# Reshaping a minibinder for PTS sugar transporter subunit IIA

The surface this binder covers on PTS sugar transporter subunit IIA, from Spirochaetales, runs from a helical face across to a group of loops. Both offer hydrophobic side chains, with charged ones nearby. The 63-residue binder meets them mainly with its second and third helices.

Target sequence: MVLGEVFSPNAIIVDLQSEDKEEVIAELVEQLVAHIPGADRSQLLSSVLNREEKMSTGIMPGIAIPHGKSETLNGIHGVIGISRSGIDFDSLDGKPTYLFLLIISSTNESERHLFVLKRLAQILENKSFYKEIMEQKSPSDIHRVLVRYEDQLGAV

Starting binder sequence: MEESSLEKILKKIYSSHFKPFDSGGKSEELLKIFLRIIEKHYPDEKKRKKVLKFYLKEISEYL

Structure prediction before any mutation:
């Protein structure tokens, strides 16, 4: 299970407190730093902000996939964050973003990074996933929904 | 079935930027999904082409 490992329950924030783009990226990065030994907070924050400045990752209604590279970590690490009120993320449709899926990849994981993005894009195409995720109240319930939707993809 | 103008752009850029480096066609599948998302949610063709071209370039940097 790829996404279930990338987005562990410890890296799920059910109620983001941020109000703007820079704040939410910092909140997501802080969740990762708090639970992953060897994470470099300032390097991760700069990587994600610099990428986001080029073009917003808010390309789907209500959803953004901020991402960056780690110079100090191995593998791929994700953080899920939910805002019930919505955050001004400079999304391409000009509307608030409610679901954030941050992805941090080691610089040597380019092929796996693309595979993770593919799996995530496949799940996000299913409107039911977004609706179910937004209904959950705990990190473990959100993680369970993610795993279930990924399992459904693996069958095909 | 008739290809959209974005599908034609994707095919052209994929062949020149991705195919030599894309073992197994993994990025092509991702790009097709991404294309569907862009076409569904962005009615302005100029904006769709701009967004598609940016993400094509970005994904190529992971290959």
């Amino acid at each position: 299970m790829v996404l279930g490992e990338v987005f562990s329950p410890n890296a799920i924030i059910v109620d983001l407190q941020s109000e703007d783009k820079e704040e939410v990226i910092a909140e997501l990065v802080e969740q990762l730093v708090a639970h992953i030994p060897g994470a470099d907070r300032s390097q991760l924050l700069s990587s994600v902000l610099n990428r986001e400045e080029k073009m917003s990752t808010g390309i789907m209604p209500g959803i953004a996939i901020p991402h960056g590279k780690s110079e100090t970590l191995n593998g791929i690490h994700g953080v899920i964050g939910i805002s019930r009120s919505g955050i001004d993320f400079d999304s391409l449709d000009g509307k608030p973003t409610y679901l954030f899926l941050l992805i941090i990849s080691s610089t040597n994981e380019s092929e796996r990074h693309l595979f993770v993005l593919k799996r995530l894009a496949q799940i996000l195409e299913n409107k039911s996933f977004y609706k179910e995720i937004m209904e959950q109240k705990s990190p473990s319930d959100i993680h369970r929904v993610l795993v279930r939707y990924e399992d459904q993809l693996g069958a095909v | 079935m008739e290809e959209s103008s974005l599908e034609k752009i994707l095919k052209k850029i994929y062949s020149s930027h991705f195919k030599p480096f894309d073992s197994g066609g993994k990025s092509e599948e991702l790009l097709k999904i991404f294309l569907r998302i862009i076409e569904k949610h962005y009615p302005d063709e100029k904006k769709r082409k701009k967004v598609l071209k940016f993400y094509l370039k970005e994904i190529s940097e992971y290959l």

Every structure and outcome here is computed, and none has been confirmed by experiment. Each candidate is made from, and compared with, the best design so far, called the parent.

## 1. E29→Q/R36→F

On binder helix 2, E29 forms a salt bridge with target K118, and R36 forms another with target E125. Predicted binding after E29→Q/R36→F is far worse than the parent's.

The candidate cannot be placed confidently on the target, so its contacts are unknown. Both new side chains are neutral, making lost charge pairing a plausible cause.

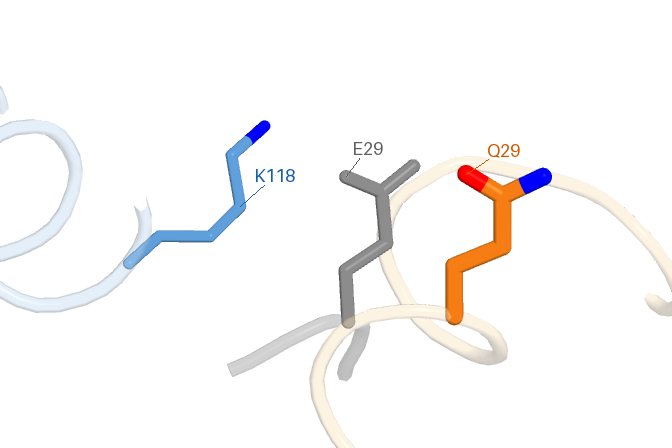
E29→Q beside target K118, overlaid on the parent's pose, with the old side chain gray, the new one orange and the target's residues blue. Dashes in these pictures mark polar contacts in a single prediction; the discussion ignores those that don't recur across predictions.

## 2. F34→R/F54→K

Binder F34 rests on target I59, while binder F54 lies against target R51, K54 and M55. At first look, F34→R/F54→K seems to hurt predicted binding badly.

No reliable pose emerges. Both replacements put positive charge where an aromatic ring packs, and the new lysine may also be repelled by target R51 and K54.

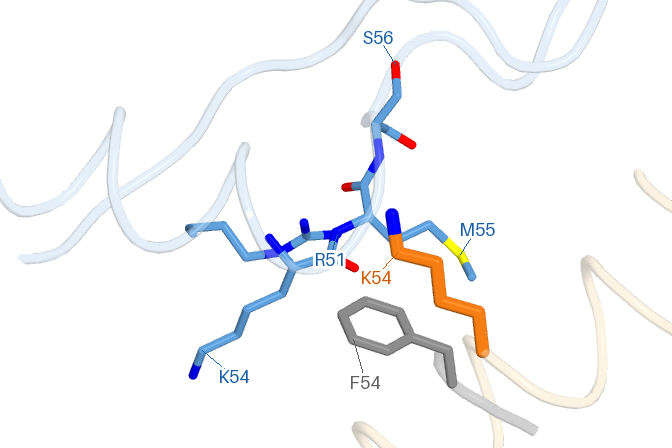
F54→K overlaid on the parent's pose, with target R51, K54, M55 and S56.

## 3. F18→P

F18, in binder helix 1, makes no lasting contact with the target. Introducing F18→P is predicted to lower binding.

The binder's placement becomes uncertain, and direct contacts do not explain why. Proline lacks the backbone NH that helices use for hydrogen bonding, so it may disturb the binder's own fold.

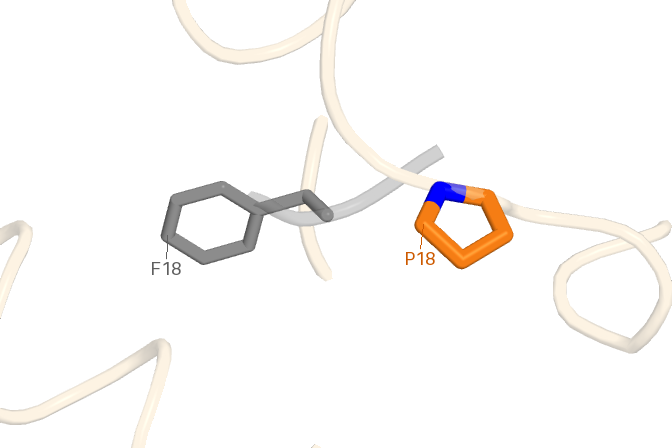
F18→P overlaid on the parent's pose, with no target residue near enough to draw.

## 4. K50→W/F54→H

On binder helix 3, K50 only grazes target M55, while F54 packs against target R51, K54 and M55. Modelled binding after K50→W/F54→H is worse than the parent's.

There is no dependable pose to inspect. Histidine is more polar than phenylalanine and may suit this patch less, though the bulky tryptophan could also be responsible.

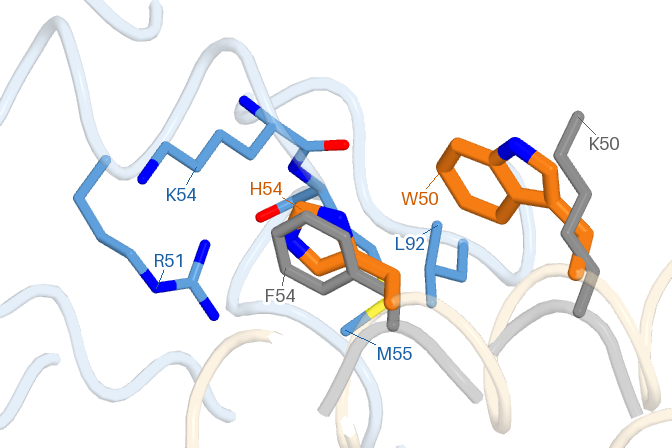
K50→W/F54→H with target R51, K54, M55 and L92.

## 5. E29→R/I33→L

Binder E29 pairs with target K118, and binder I33, a turn further along, sits against target A121, Q122 and E125. In the prediction, E29→R/I33→L appears to hurt binding greatly.

The complex has no trustworthy arrangement. Arginine would turn an attraction to K118 into a repulsion, and leucine branches differently from isoleucine, but their effects cannot be separated.

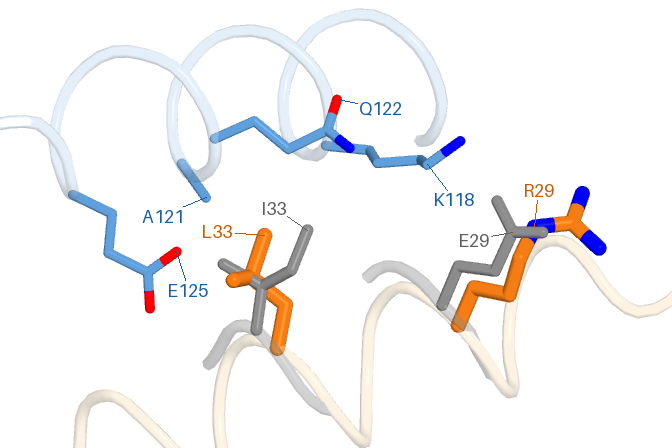
E29→R/I33→L with target K118, A121, Q122 and E125.

## 6. I33→P

Here the only replacement is at binder I33, which leans on target A121, Q122 and E125. Introducing I33→P is expected to reduce binding.

No convincing pose results. Proline inside helix 2 probably distorts the backbone as well as giving up isoleucine's packing.

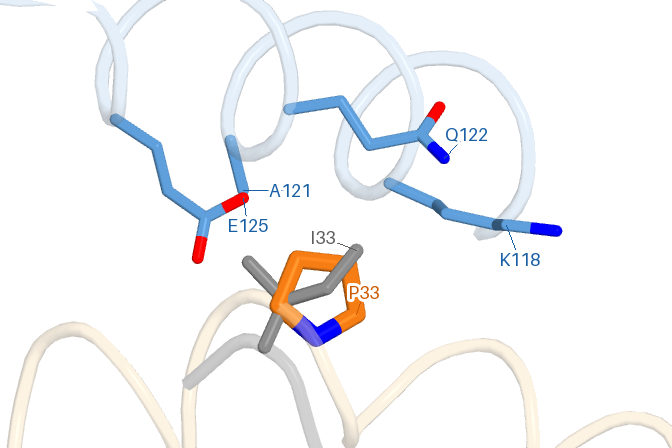
I33→P with target K118, A121, Q122 and E125.

## 7. I33→V/Y55→L

Binder I33 touches target A121, Q122 and E125. Binder Y55, on helix 3, lies against target M55 and I59 and hydrogen-bonds to target R51 and the backbone of S56. Computed binding after I33→V/Y55→L falls below the parent's.

The candidate's position is unresolved. Both side chains shrink, and leucine's cannot form hydrogen bonds, so either replacement could contribute.

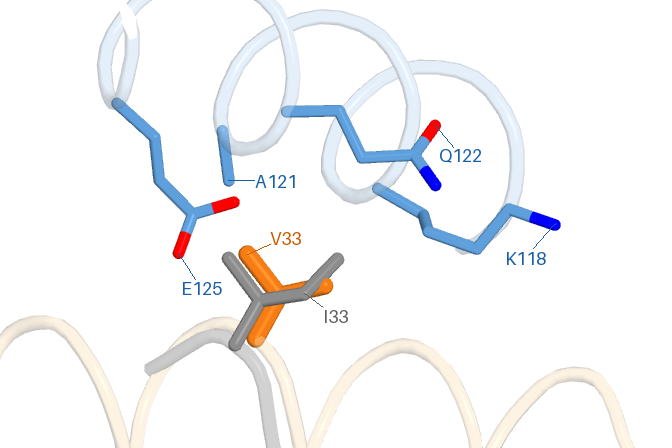
I33→V with target K118, A121, Q122 and E125.

## 8. S27→A

S27, on binder helix 2, just brushes target L114. On a quick reading, S27→A seems to help predicted binding, and this candidate becomes the parent.

A27 touches L114 just as lightly, while binder Y55 loses its packing against target M55 and its hydrogen bond to the target S56 backbone. The contacts therefore do not explain the gain. Alanine favors helices more than serine does and may steady helix 2.

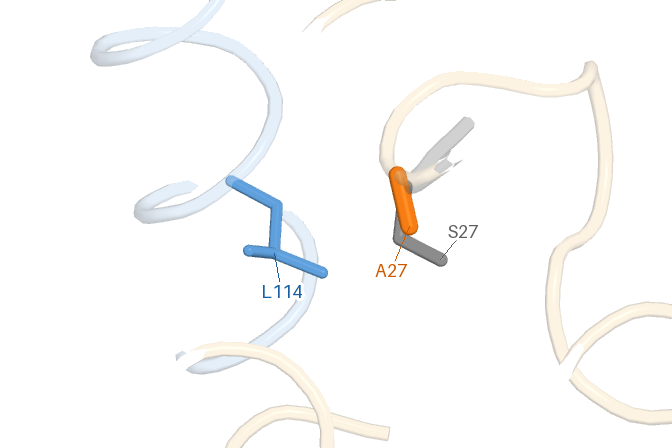
S27→A beside target L114.

## 9. Y42→T/E58→A

Binder loop residue Y42 lies against target I59 and L92 and hydrogen-bonds to the backbone of that I59. On binder helix 3, E58 makes a salt bridge with target R51 and a hydrogen bond to target H67. Introducing Y42→T/E58→A is predicted to lower binding sharply.

No pose is credible enough to show contacts. Threonine probably cannot match tyrosine's reach, and alanine offers neither of glutamate's polar interactions.

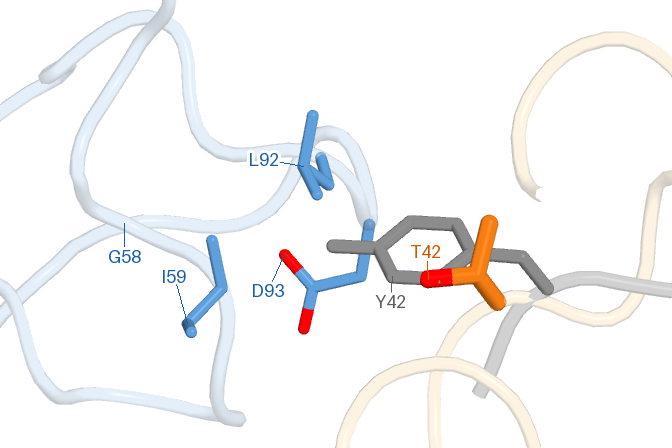
Y42→T with target G58, I59, L92 and D93.

## 10. K26→V/L63→V

K26, on binder helix 2, pairs with target E111 in the starting design but rests on target F115 in the parent. L63, at the binder's C-terminus, contacts target L114. Predicted binding after K26→V/L63→V is far better than the parent's, and both replacements are carried forward.

V26 nestles against target L114, F115 and K118. V63 only skims L114, and binder Y62 loses its hydrogen bond to target H113. A compact hydrophobic side chain plausibly suits the patch formed by leucine, phenylalanine and the hydrocarbon stem of lysine, although neither replacement is tested alone.

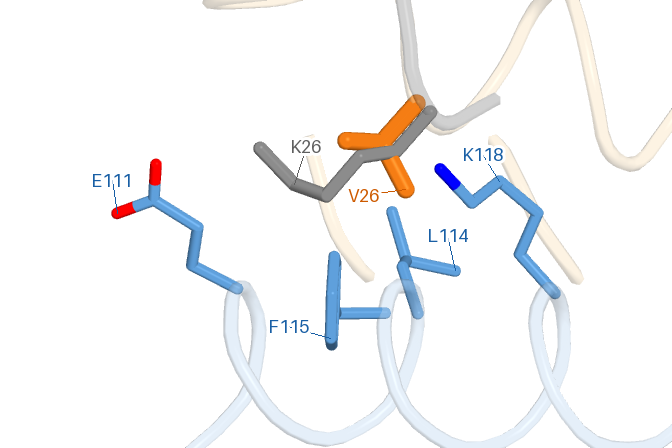
K26→V with target E111, L114, F115 and K118.

## 11. S23→K/F54→Y

Binder loop residue S23 lightly touches target E111, and binder F54 covers target R51, K54 and M55. At a glance, S23→K/F54→Y seems to hurt modelled binding.

K23 finds no stable partner, and Y54 keeps the same neighbors. Binder Y55 even regains its hydrogen bond to the target S56 backbone, and binder E58 adds packing against target H67. These contacts leave the decline unexplained.

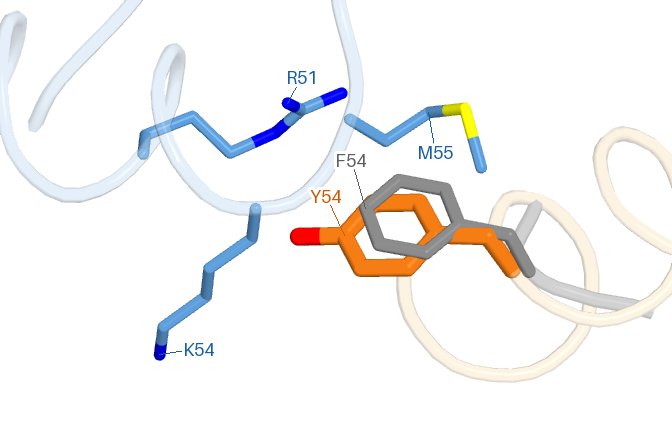
F54→Y with target R51, K54 and M55.

## 12. V26→T/F54→T

Binder V26 sits against target L114, F115 and K118, and binder F54 against target R51, K54 and M55. Introducing V26→T/F54→T is expected to weaken binding greatly.

T26 retains its partners, but T54 reaches only M55. Binder Y42 loses its packing against target I59, and binder Y55 its hydrogen bond to target R51. The missing ring is a likely cost, and a hydroxyl in the hydrophobic patch at position 26 may be another.

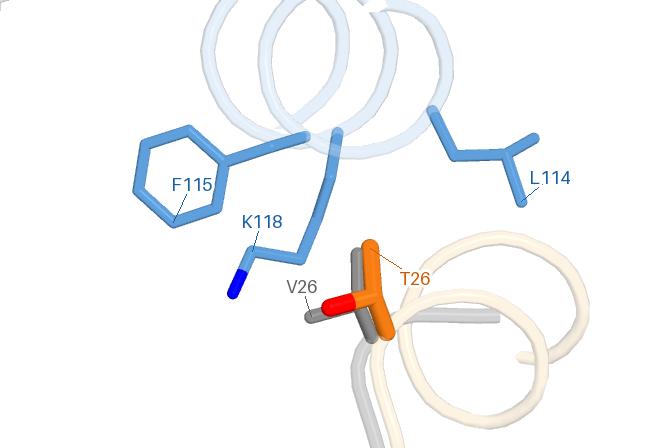
V26→T with target L114, F115 and K118.

## 13. Y55→L

In the parent, binder Y55 hydrogen-bonds to target R51 and rests on target I59. Computed binding after Y55→L is far worse than the parent's.

L55 still touches target I59, but the hydrogen bond is gone. Binder I37, V51 and F54 also lose packing against target I59, M55 and R51, respectively. This single replacement suggests that hydrophobicity alone is insufficient here, and that tyrosine helps seat the surrounding interface.

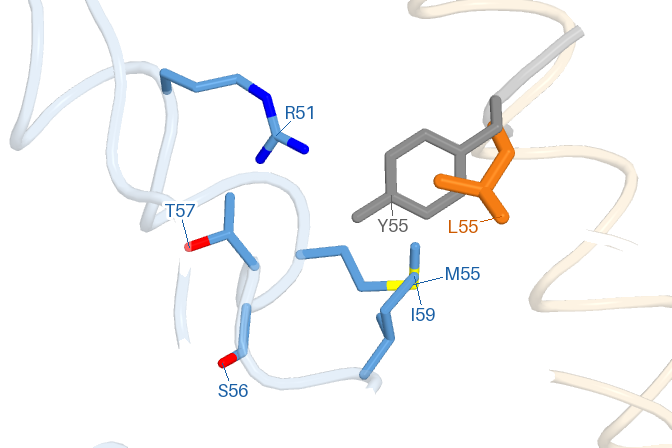
Y55→L with target R51, M55, S56, T57 and I59.

## 14. L30→V/Y55→W

L30, on binder helix 2, lies against target L117 and K118, while binder Y55 engages target R51 and I59. A first pass suggests that L30→V/Y55→W hurts predicted binding.

V30 keeps the same partners. W55 spreads over target T57, I59, I65 and H67 but makes no hydrogen bond to R51. Binder V26 and I37 lose contact with target F115 and I59, respectively. The broader packing may not repay the lost bond, though the shorter valine could also matter.

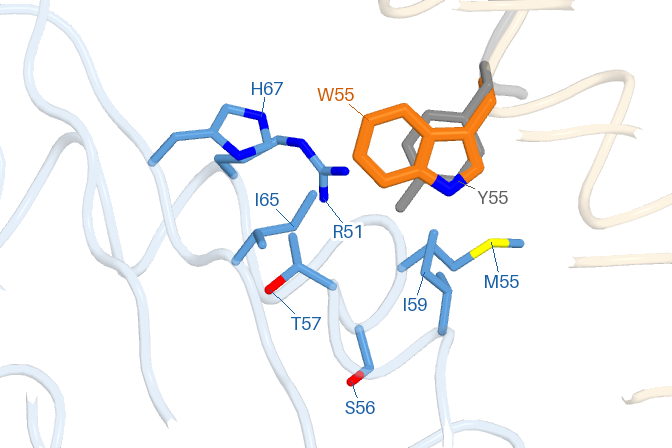
Y55→W with target R51, M55, S56, T57, I59, I65 and H67.

## 15. V51→I/K53→R

On binder helix 3, V51 contacts target M55 and L92, whereas K53 has no persistent target partner. Introducing V51→I/K53→R is predicted to raise binding, and both replacements are kept.

I51 meets the same residues, and R53 likewise has no regular contact. Isoleucine's extra carbon may fill the space by M55 and L92 more snugly, but an indirect contribution from arginine cannot be excluded.

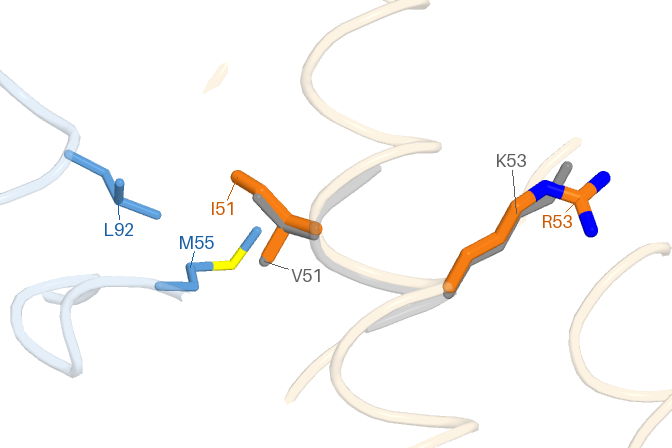
V51→I/K53→R with target M55 and L92.

## 16. K19→E/I33→V

Binder loop residue K19 has no consistent target contact, and binder I33 rests on target A121, Q122 and E125. Modelled binding after K19→E/I33→V is far worse than the parent's.

E19 remains unengaged, and V33 keeps the same neighbors. Binder I37 trades target I59 for E125, and binder Y42 loses contact with target D93. The smaller valine may let helix 2 shift, although the charge reversal could also contribute.

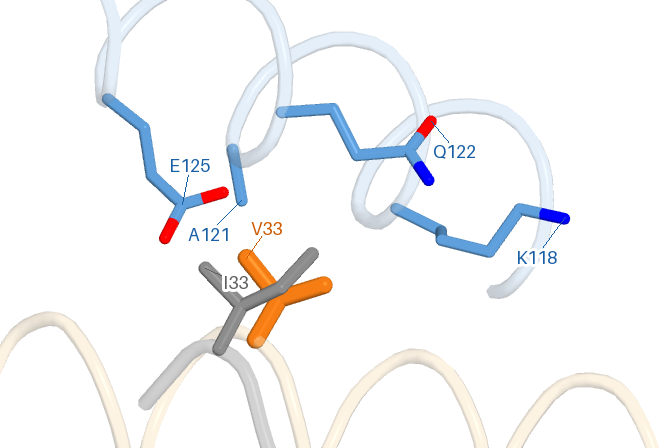
I33→V with target K118, A121, Q122 and E125.

## The best design and what the target favors

Candidate 15 is the best design. It carries K26→V/S27→A/V51→I/K53→R/L63→V, has a confidently modelled interface, and is predicted to bind far better than the starting design.

Final binder sequence: MEESSLEKILKKIYSSHFKPFDSGGVAEELLKIFLRIIEKHYPDEKKRKKILRFYLKEISEYV

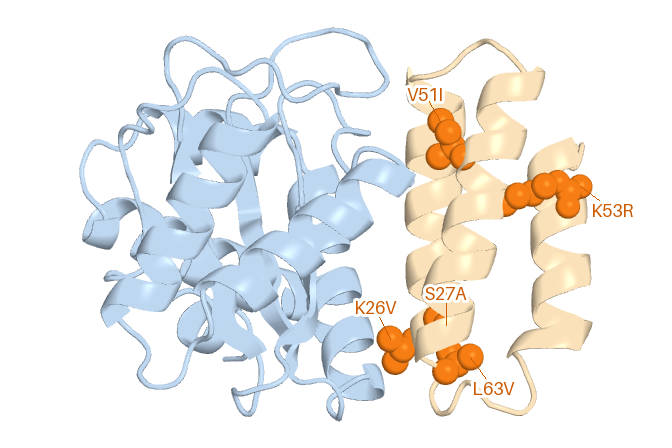
The whole final complex, with the target pale blue, the binder pale orange and the side chains that differ from the start as orange spheres.

Along binder helix 2, the predictions favor nonpolar side chains facing the target's helical surface from L114 to E125: valine at 26, alanine at 27, leucine at 30 and isoleucine at 33. Beside them, an acidic residue at 29 and a basic one at 36 complement target K118 and E125.

Against the target's loops, the favored design places hydrophobic F34, I37 and I51, with Y42 adding a hydrogen bond to the target backbone. Around target R51, the predictions favor phenylalanine at binder position 54, tyrosine at 55 and glutamate at 58, combining packing, hydrogen bonding and charge pairing. The preferences for A27 over serine and Y55 over leucine rest on single replacements, while most others come from paired replacements or contacts alone.

The predictions argue against proline in the helices, removing or reversing the final design's salt bridges, and exchanging its interface aromatics for small or charged side chains.